User: What surface does this minibinder cover on its target, ribosome-binding factor A from Terriglobia?

Target: MDTHRAERISEALREELGELIAYELSDPRIQDASVTEVLVSPDKRHAQVRLHFQTAAKEQQDATIQALDGARHFLRRQLAERLNLFRVPELHFEADVASSENGRMQQLLKRVRRGRPRDAREKAS

Starting binder: SEEELEREEDELRELFIGNLYRMIERSLRRYAQMRERGKYEQAERFGEASHRYLQEIVANMVSQVGEAGGRAIEREGEEALREFRRELRRLQ

Modelled complex:
């Protein structure tokens, strides 16, 4: 019973946050991110917001999360208005596990750095 | 091997530049949406901020890769950024 209500709240938050992030925030650091999951705590005071990054490197992911953290008060106000909620959970943003598809670029970067250590040119001289 | 390393550098560059163009496309779409909504001053600030941010992304990748692979990434990244600025002016 409570599970069904919590799931509906989580889905409503996911849908509205997705719209807000895609269209209502103009920070250029918010790139290539979509909301995949929102998990509301049992006491409804906290919401974990999972973000998927198609190709962003770790630093880009961190920058997006920082920008969203900075916008959390605006986001909570918009969510309260759009969903007619008296109390919106505190938002906690994090990258999802599947964002490890950026791992191909990260793995290549790691291999390139290893094969050409910082001193590769220094060694040649 | 040097041949293997060169292939990995080429693949990294292709992935990075492809991602850069996708970020540019998204930025241009958001810029156009702001202009459609009459948010002209906000759109210009967004375009300038986006250009600076994308420059930082290119510079950061060039720094991480190092000089051998980084020159190609820098060259292609700068070309993409010039195209971004041209498209912003076209949408004005």
């Amino acid at each position: 019973m409570d599970t069904h209500r919590a799931e509906r709240i989580s889905e409503a938050l996911r849908e509205e946050l997705g719209e807000l992030i895609a269209y209502e925030l103009s920070d250029p650091r918010i790139q290539d991110a979509s909301v995949t999951e929102v998990l509301v705590s049992p006491d409804k005071r906290h919401a974990q917001v999972r973000l998927h990054f198609q190709t962003a490197a770790k630093e880009q992911q961190d920058a997006t999360i920082q920008a969203l953290d900075g916008a959390r008060h605006f986001l909570r106000r918009q969510l309260a208005e759009r969903l007619n909620l008296f109390r919106v959970p505190e938002l906690h943003f994090e990258a999802d596990v599947a964002s490890s598809e950026n791992g191909r670029m990260q793995q290549l970067l790691k291999r390139v750095r290893r094969g050409r250590p910082r001193d590769a040119r220094e060694k040649a001289s | 091997s040097e041949e293997e390393l060169e292939r990995e550098e080429d693949e990294l560059r292709e992935l990075f530049i492809g991602n850069l163009y996708r970020m540019i496309e998204r930025s241009l779409r958001r810029y156009a949406q702001m202009r459609e909504r009459g948010k002209y001053e906000q759109a210009e600030r967004f375009g300038e901020a986006s250009h600076r941010y994308l420059q930082e992304i290119v510079a950061n990748m060039v720094s991480q890769v190092g000089e051998a692979g980084g020159r190609a990434i820098e060259r292609e990244g700068e070309e993409a950024l010039r195209e971004f600025r041209r498209e912003l002016r076209r949408l004005q």

Reply: It covers a patch running from target Y23 to D32, a polar spot around T55, and a helix near the C-terminus, where the nonpolar M105, L108, L109 and V112 lie among arginines. The binder meets this surface mainly with its first two helices. Every structure and every effect on binding described here comes from computation rather than measurement.

User: What happens if the binder takes E to S at position 2 and R to I at position 26?

Reply: The pair is predicted to be strongly deleterious. In the first helix, binder E2 forms a salt bridge with target R116, while binder R26 grazes target I30 through A33. The mutant has no reliable bound model, so neither mutation can be singled out. The starting design remains the running best.

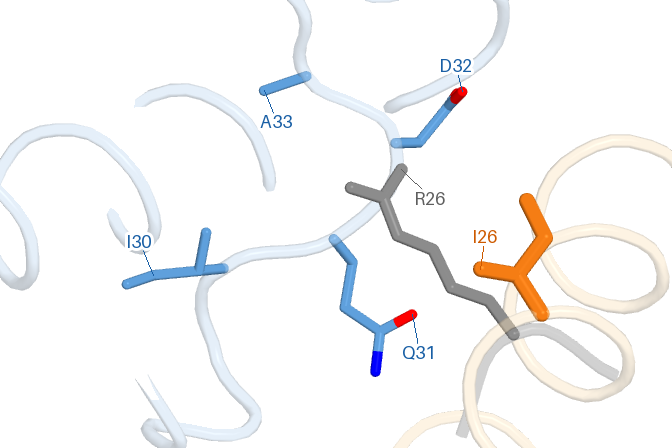
R to I at position 26, overlaid on the earlier pose near target I30 through A33, with the old side chain gray, the new one orange and target residues blue. The close-ups each come from a single predicted structure, whose polar contacts are dashed; the text follows the consensus of the predictions, so the two can differ.

User: And R to Q at position 30?

Reply: This is expected to enhance affinity. Binder R30, in the first helix, hydrogen-bonds to the backbone of target L25 and I30, whereas glutamine only brushes target A22, Y23 and L25. However, binder M23 gains contact with target D32, and binder R26 with target Q31. The shorter, neutral side chain may let its neighbors settle closer. The mutation is carried forward.

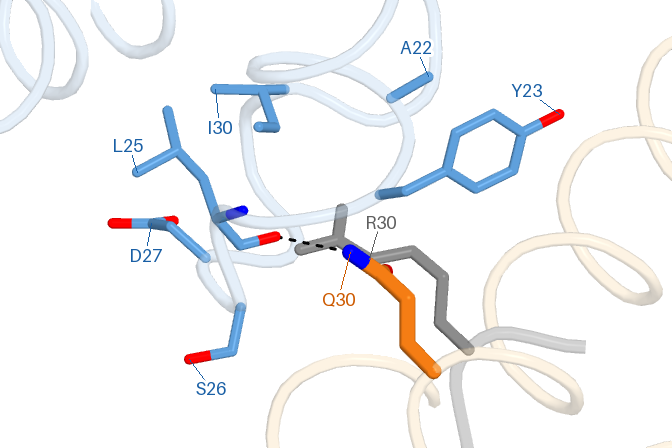
R to Q at position 30, with target A22, Y23, L25 and I30.

User: What about G to Y at position 66 with E to Q at position 67?

Reply: Together they are computed to be highly unfavorable, and both are dropped. These binder loop residues lie near target D119, so neutralizing E67 should ease a repulsion, yet the mutant cannot be placed with confidence. Perhaps the loop needs glycine's flexibility, though the pair does not isolate that.

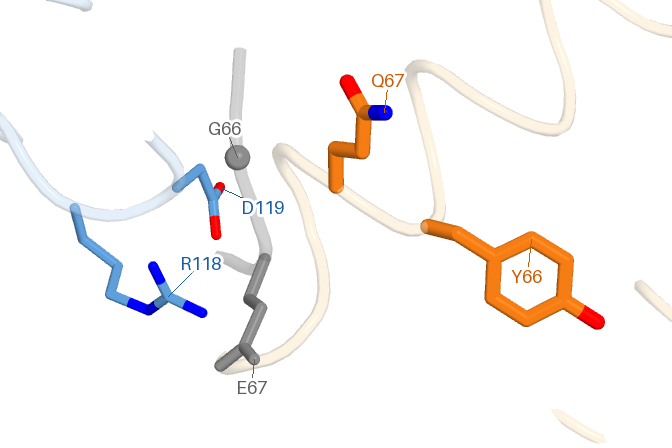
G to Y at position 66 and E to Q at position 67, overlaid on the earlier pose near target R118 and D119.

User: How does L to E at position 5 fare?

Reply: It is expected to reduce affinity sharply. Binder L5, early in the first helix, rests against target V112, G115 and R116, and glutamate leaves no dependable model of the complex. Despite the nearby arginine, this spot seems to need nonpolar contact, and leucine stays.

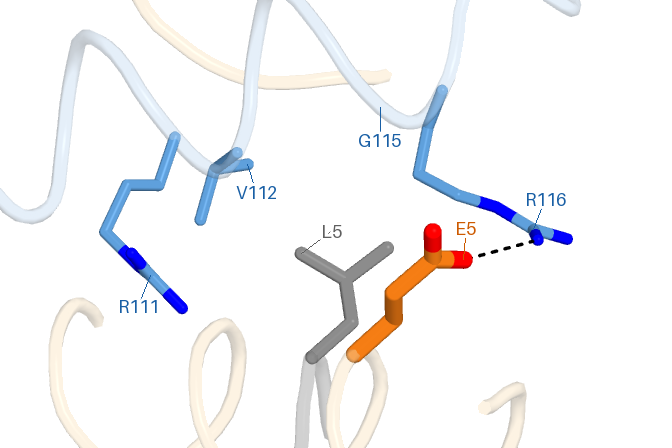
L to E at position 5, with target R111, V112, G115 and R116.

User: What about R to Y at position 29 and F to L at position 46?

Reply: This mutant is predicted to be neutral, so the running best is unchanged. Binder Y29 still lies against target Y23 but lacks the arginine's hydrogen bond. In the second helix, binder L46 keeps the phenylalanine's contact with target S26 and loses target P28. Either those interactions matter little or the mutations offset each other.

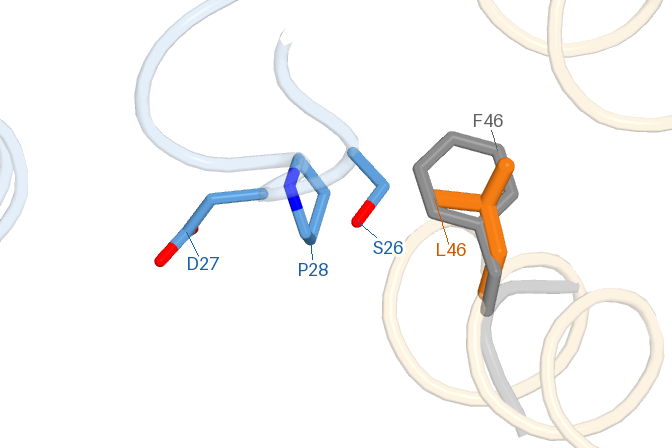
F to L at position 46, with target S26, D27 and P28.

User: And E to K at position 8 with F to M at position 16?

Reply: The combination is computed to be very unfavorable and is not kept. In the first helix, binder E8 touches target L108 and forms a salt bridge with R111, while binder F16 sits against target T55 and M105. No trustworthy arrangement emerges for the mutant. Lysine plausibly repels the arginine, but losing the aromatic ring could also contribute.

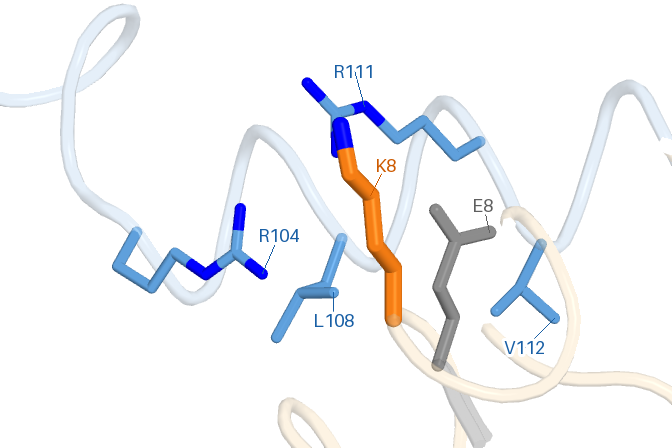
E to K at position 8, overlaid on the earlier pose near target R104, L108, R111 and V112.

User: What comes of E to G at position 11 and V to R at position 65?

Reply: They are expected to reduce affinity greatly, so neither is retained. Binder E11 pairs with target R104 and touches L108, and binder V65, in the second helix, skims target L109 and V112. The mutant's placement is uncertain. Glycine removes a negative charge and may loosen the first helix, while arginine brings a positive charge toward a nonpolar patch. Either could be responsible.

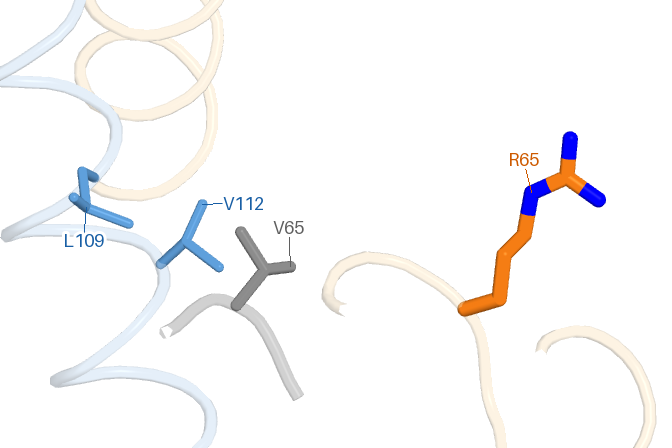
V to R at position 65, overlaid on the earlier pose near target L109 and V112.

User: How about N to A at position 19 with Q to H at position 33?

Reply: This pair is predicted to be strongly beneficial. Binder N19 contacts target Q54, T55 and M105, while alanine touches only Q54. That target glutamine now also gains a hydrogen bond with binder R22 and contact with binder M23, suggesting that alanine makes room for it. Farther along the first helix, binder H33 lies against target Y23, which the old glutamine hardly reaches.

The hydrogen bond from binder S27 to target Q31 is lost. Both mutations enter the running best, and the credit cannot be divided between them.

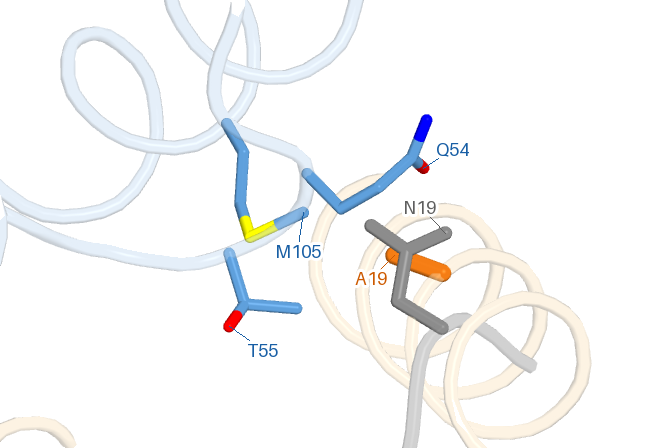
N to A at position 19, with target Q54, T55 and M105.

User: What does E to D at position 8 do?

Reply: Predicted affinity is essentially unchanged, and E8 stays. Aspartate no longer lies along target R111, but keeps the salt bridge to it and the contact with target L108. Binder Q30 also gains a hydrogen bond to the backbone of target Y23. Charge appears to matter more than length at position 8.

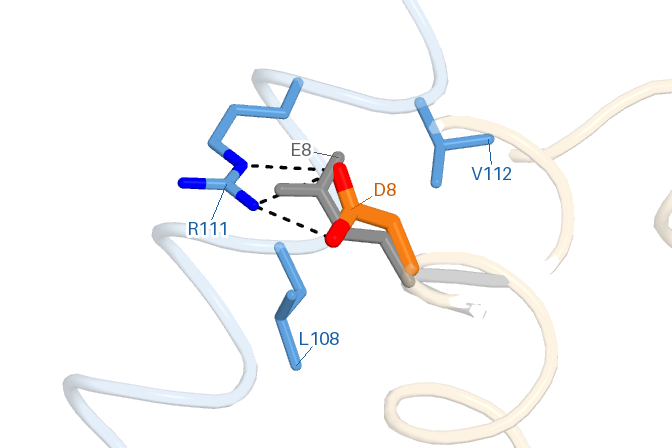
E to D at position 8, with target L108, R111 and V112.

User: And I to Y at position 57?

Reply: That is computed to be highly unfavorable, so isoleucine remains. Binder I57, in the second helix, lightly touches target T55 and Q60. Tyrosine makes fuller contact with T55, but binder A19 and M23 lose target Q54, and binder Q30 loses a hydrogen bond to target Q31. The bulky ring may wedge the first helix away from its partners.

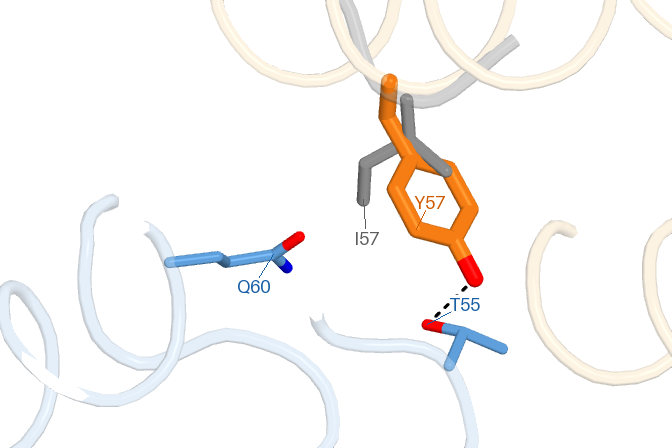
I to Y at position 57, with target T55 and Q60.

User: What about L to Y at position 15?

Reply: It is expected to reduce affinity and is set aside. Binder L15, in the first helix, meets target E101, R104 and M105. Tyrosine keeps these, reaches target L108 and hydrogen-bonds to the E101 backbone. Its neighbors seem to pay for this: binder L5 loses target V112, binder E8 loses target L108, and binder L12 trades target M105 for V112.

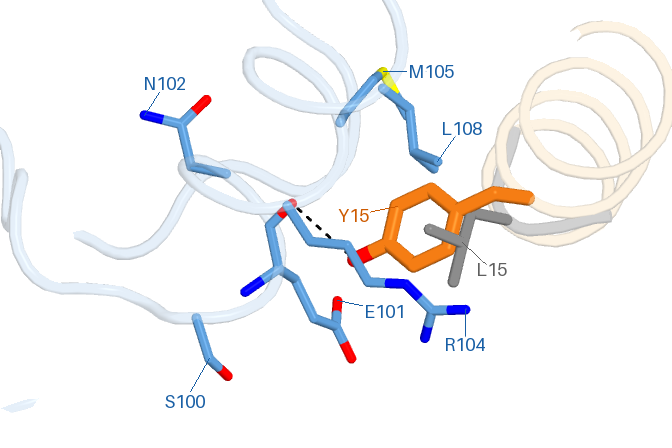
L to Y at position 15, with target E101, R104, M105 and L108.

User: How does S to D at position 50 turn out?

Reply: The mutation is predicted to be severely deleterious, and serine is kept. Binder S50, in the second helix, just reaches target P28, while aspartate finds no stable partner. The binder shifts, separating its L5 from target V112 and costing its A19 and R22 their interactions with target Q54. A charge may be hard to accommodate here, although the local contacts do not establish why.

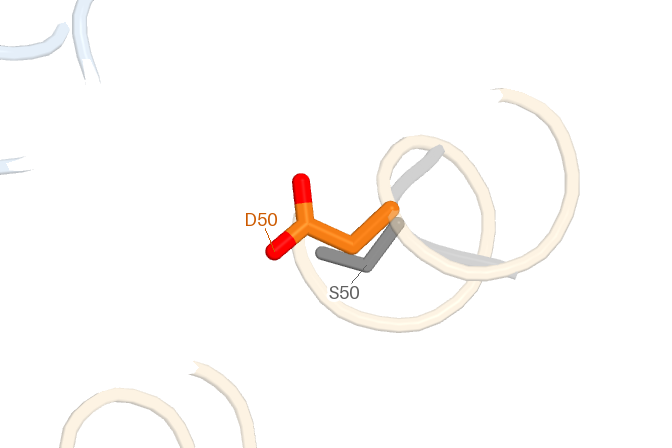
S to D at position 50, with the old binder overlaid on the new pose.

User: What about M to K at position 61 and Q to H at position 64?

Reply: A large drop in affinity is expected, so the running best stands. In the second helix, binder M61 covers target M105 and L109, while binder Q64 touches L109 and has a backbone hydrogen bond with target R113. The mutant yields no convincing complex. Burying lysine against nonpolar residues is a plausible cause, but histidine may share the blame.

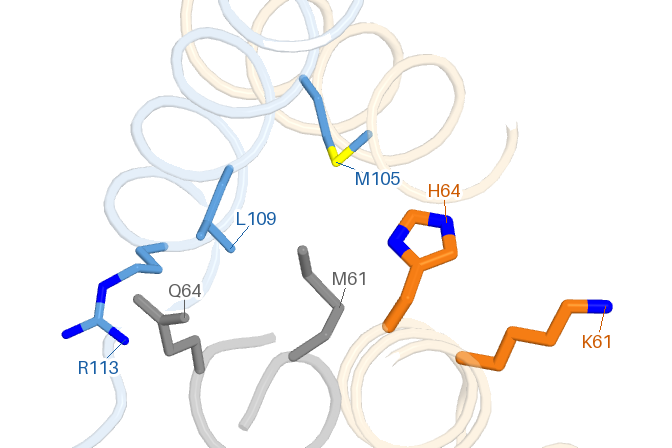
M to K at position 61 and Q to H at position 64, overlaid on the earlier pose near target M105, L109 and R113.

User: And E to F at position 2 with A to M at position 19?

Reply: This mutant is computed to be unfavorable and is not carried forward. Binder F2 gives up the salt bridge to target R116 without finding a lasting contact, and binder E9 loses its bridge to the same arginine. Binder M19 reaches beyond target Q54 to T55 and M105, as asparagine does, and binder L12 gains target V112. Meanwhile, binder R22 loses a salt bridge to target E101, and binder M23 loses target T55. Lost charge pairing, renewed crowding or both could explain the result.

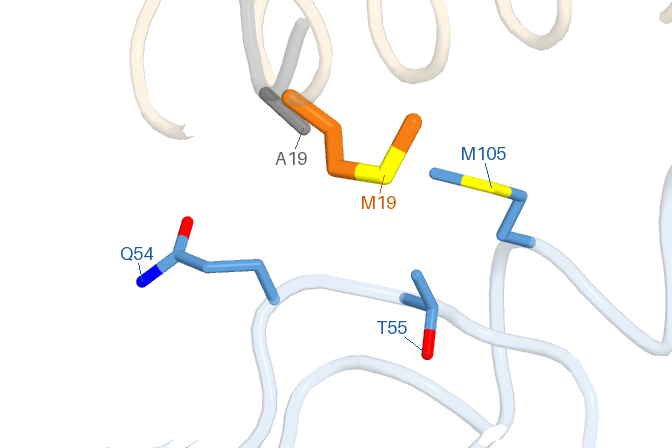
A to M at position 19, with target Q54, T55 and M105.

User: What does M to I at position 23 do?

Reply: It is predicted to be beneficial and joins the running best. In the middle of the first helix, isoleucine keeps methionine's contacts with target D32, Q54 and T55 and adds Q31. The second helix gains too: binder Y53 touches and hydrogen-bonds to target D32, and binder I57 settles against target T55. A compact, branched side chain may let both helices fit more closely.

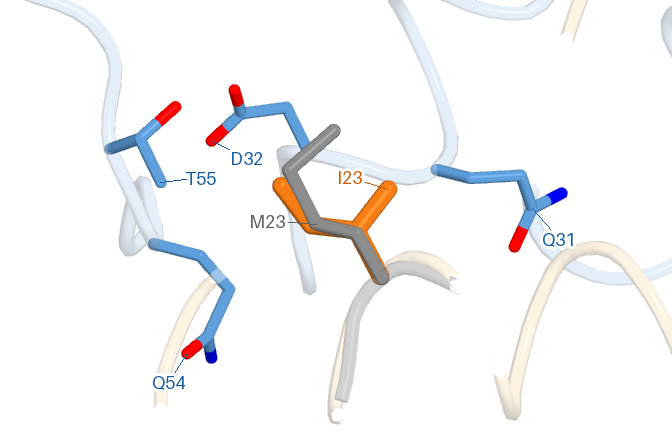
M to I at position 23, with target Q31, D32, Q54 and T55.

User: And I to Q at position 23?

Reply: Glutamine is computed to be far less favorable, so I23 stays. Of isoleucine's target partners, only D32 remains. Elsewhere, binder F16 loses target T55, binder R26 no longer rests on target Q31, and binder Q30 loses its hydrogen bond to the backbone of target L25.

New hydrogen bonds join binder R26 to the target A33 backbone and binder Q42 to target S26, and binder I57 reaches target A56, but these apparently do not compensate. Even among polar target residues, position 23 seems to need a nonpolar filler.

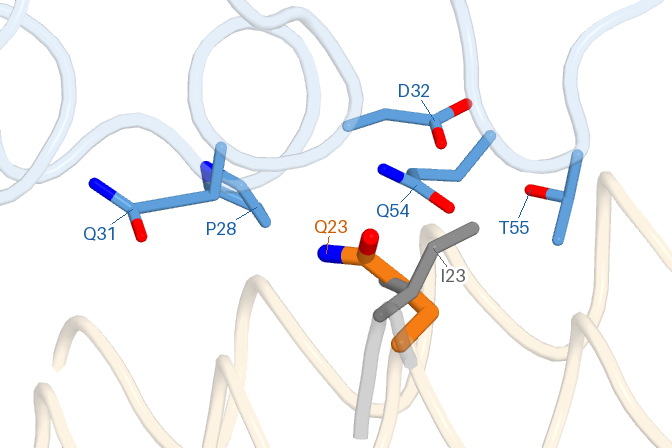
I to Q at position 23, with target P28, Q31, D32, Q54 and T55.

User: With I23 in place, what does E to D at position 8 do?

Reply: It is again predicted to be neutral, and glutamate is retained. Aspartate preserves the contact with target L108 and the salt bridge to R111, while giving up the snug fit along that arginine. Either acid appears to serve.

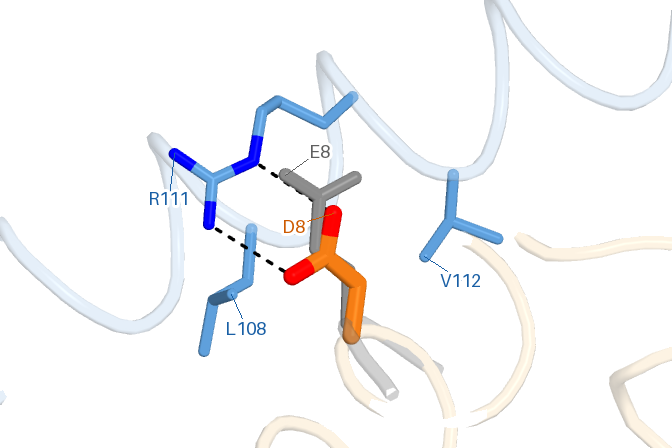
E to D at position 8, beside target L108, R111 and V112.

User: Which design comes out best overall, and what does this target want from a binder?

Reply: The best design has this sequence: SEEELEREEDELRELFIGALYRIIERSLRQYAHMRERGKYEQAERFGEASHRYLQEIVANMVSQVGEAGGRAIEREGEEALREFRRELRRLQ

It carries N to A at position 19, M to I at position 23, R to Q at position 30 and Q to H at position 33, all in the first helix. Together they are expected to enhance affinity greatly over the start, and the interface is modelled with confidence.

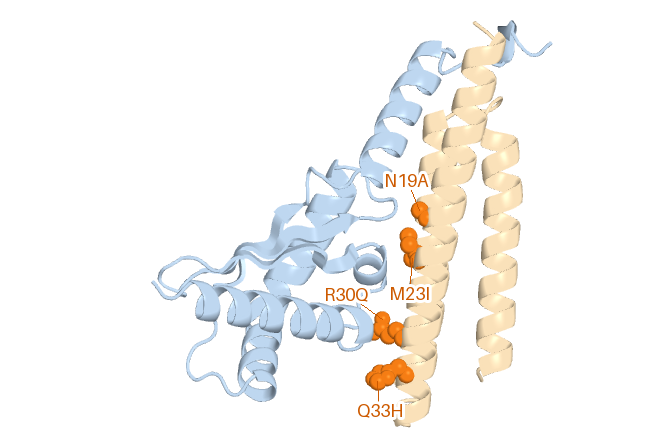
The whole final complex, with the target pale blue, the binder pale orange and side chains that differ from the start as orange spheres.

Against the target's C-terminal helix, the predictions favor a nonpolar strip edged with acids. Binder L5, L12, L15, F16 and M61 cover target M105, L108, L109 and V112, while binder E2, E4, E8, E9 and E11 pair with target R104, R111 and R116. Position 8 accepts either acid, though much of this pattern rests on modelled contacts or paired mutations.

Around target Q31, D32, Q54 and T55, they favor a branched nonpolar residue at binder position 23 and probably a small one at 19, with binder R22 and Y53 supplying hydrogen bonds. Near target Y23 and L25, they prefer glutamine to arginine at binder position 30, and histidine at 33 may help.

They argue against an acid at binder position 5 or 50, tyrosine at 15 or 57, and glutamine at 23, and less certainly against a positive charge at 8, 61 or 65. Extra contact at a single position is a poor guide here, because the favored mutants are those in which neighboring residues also fit the target better.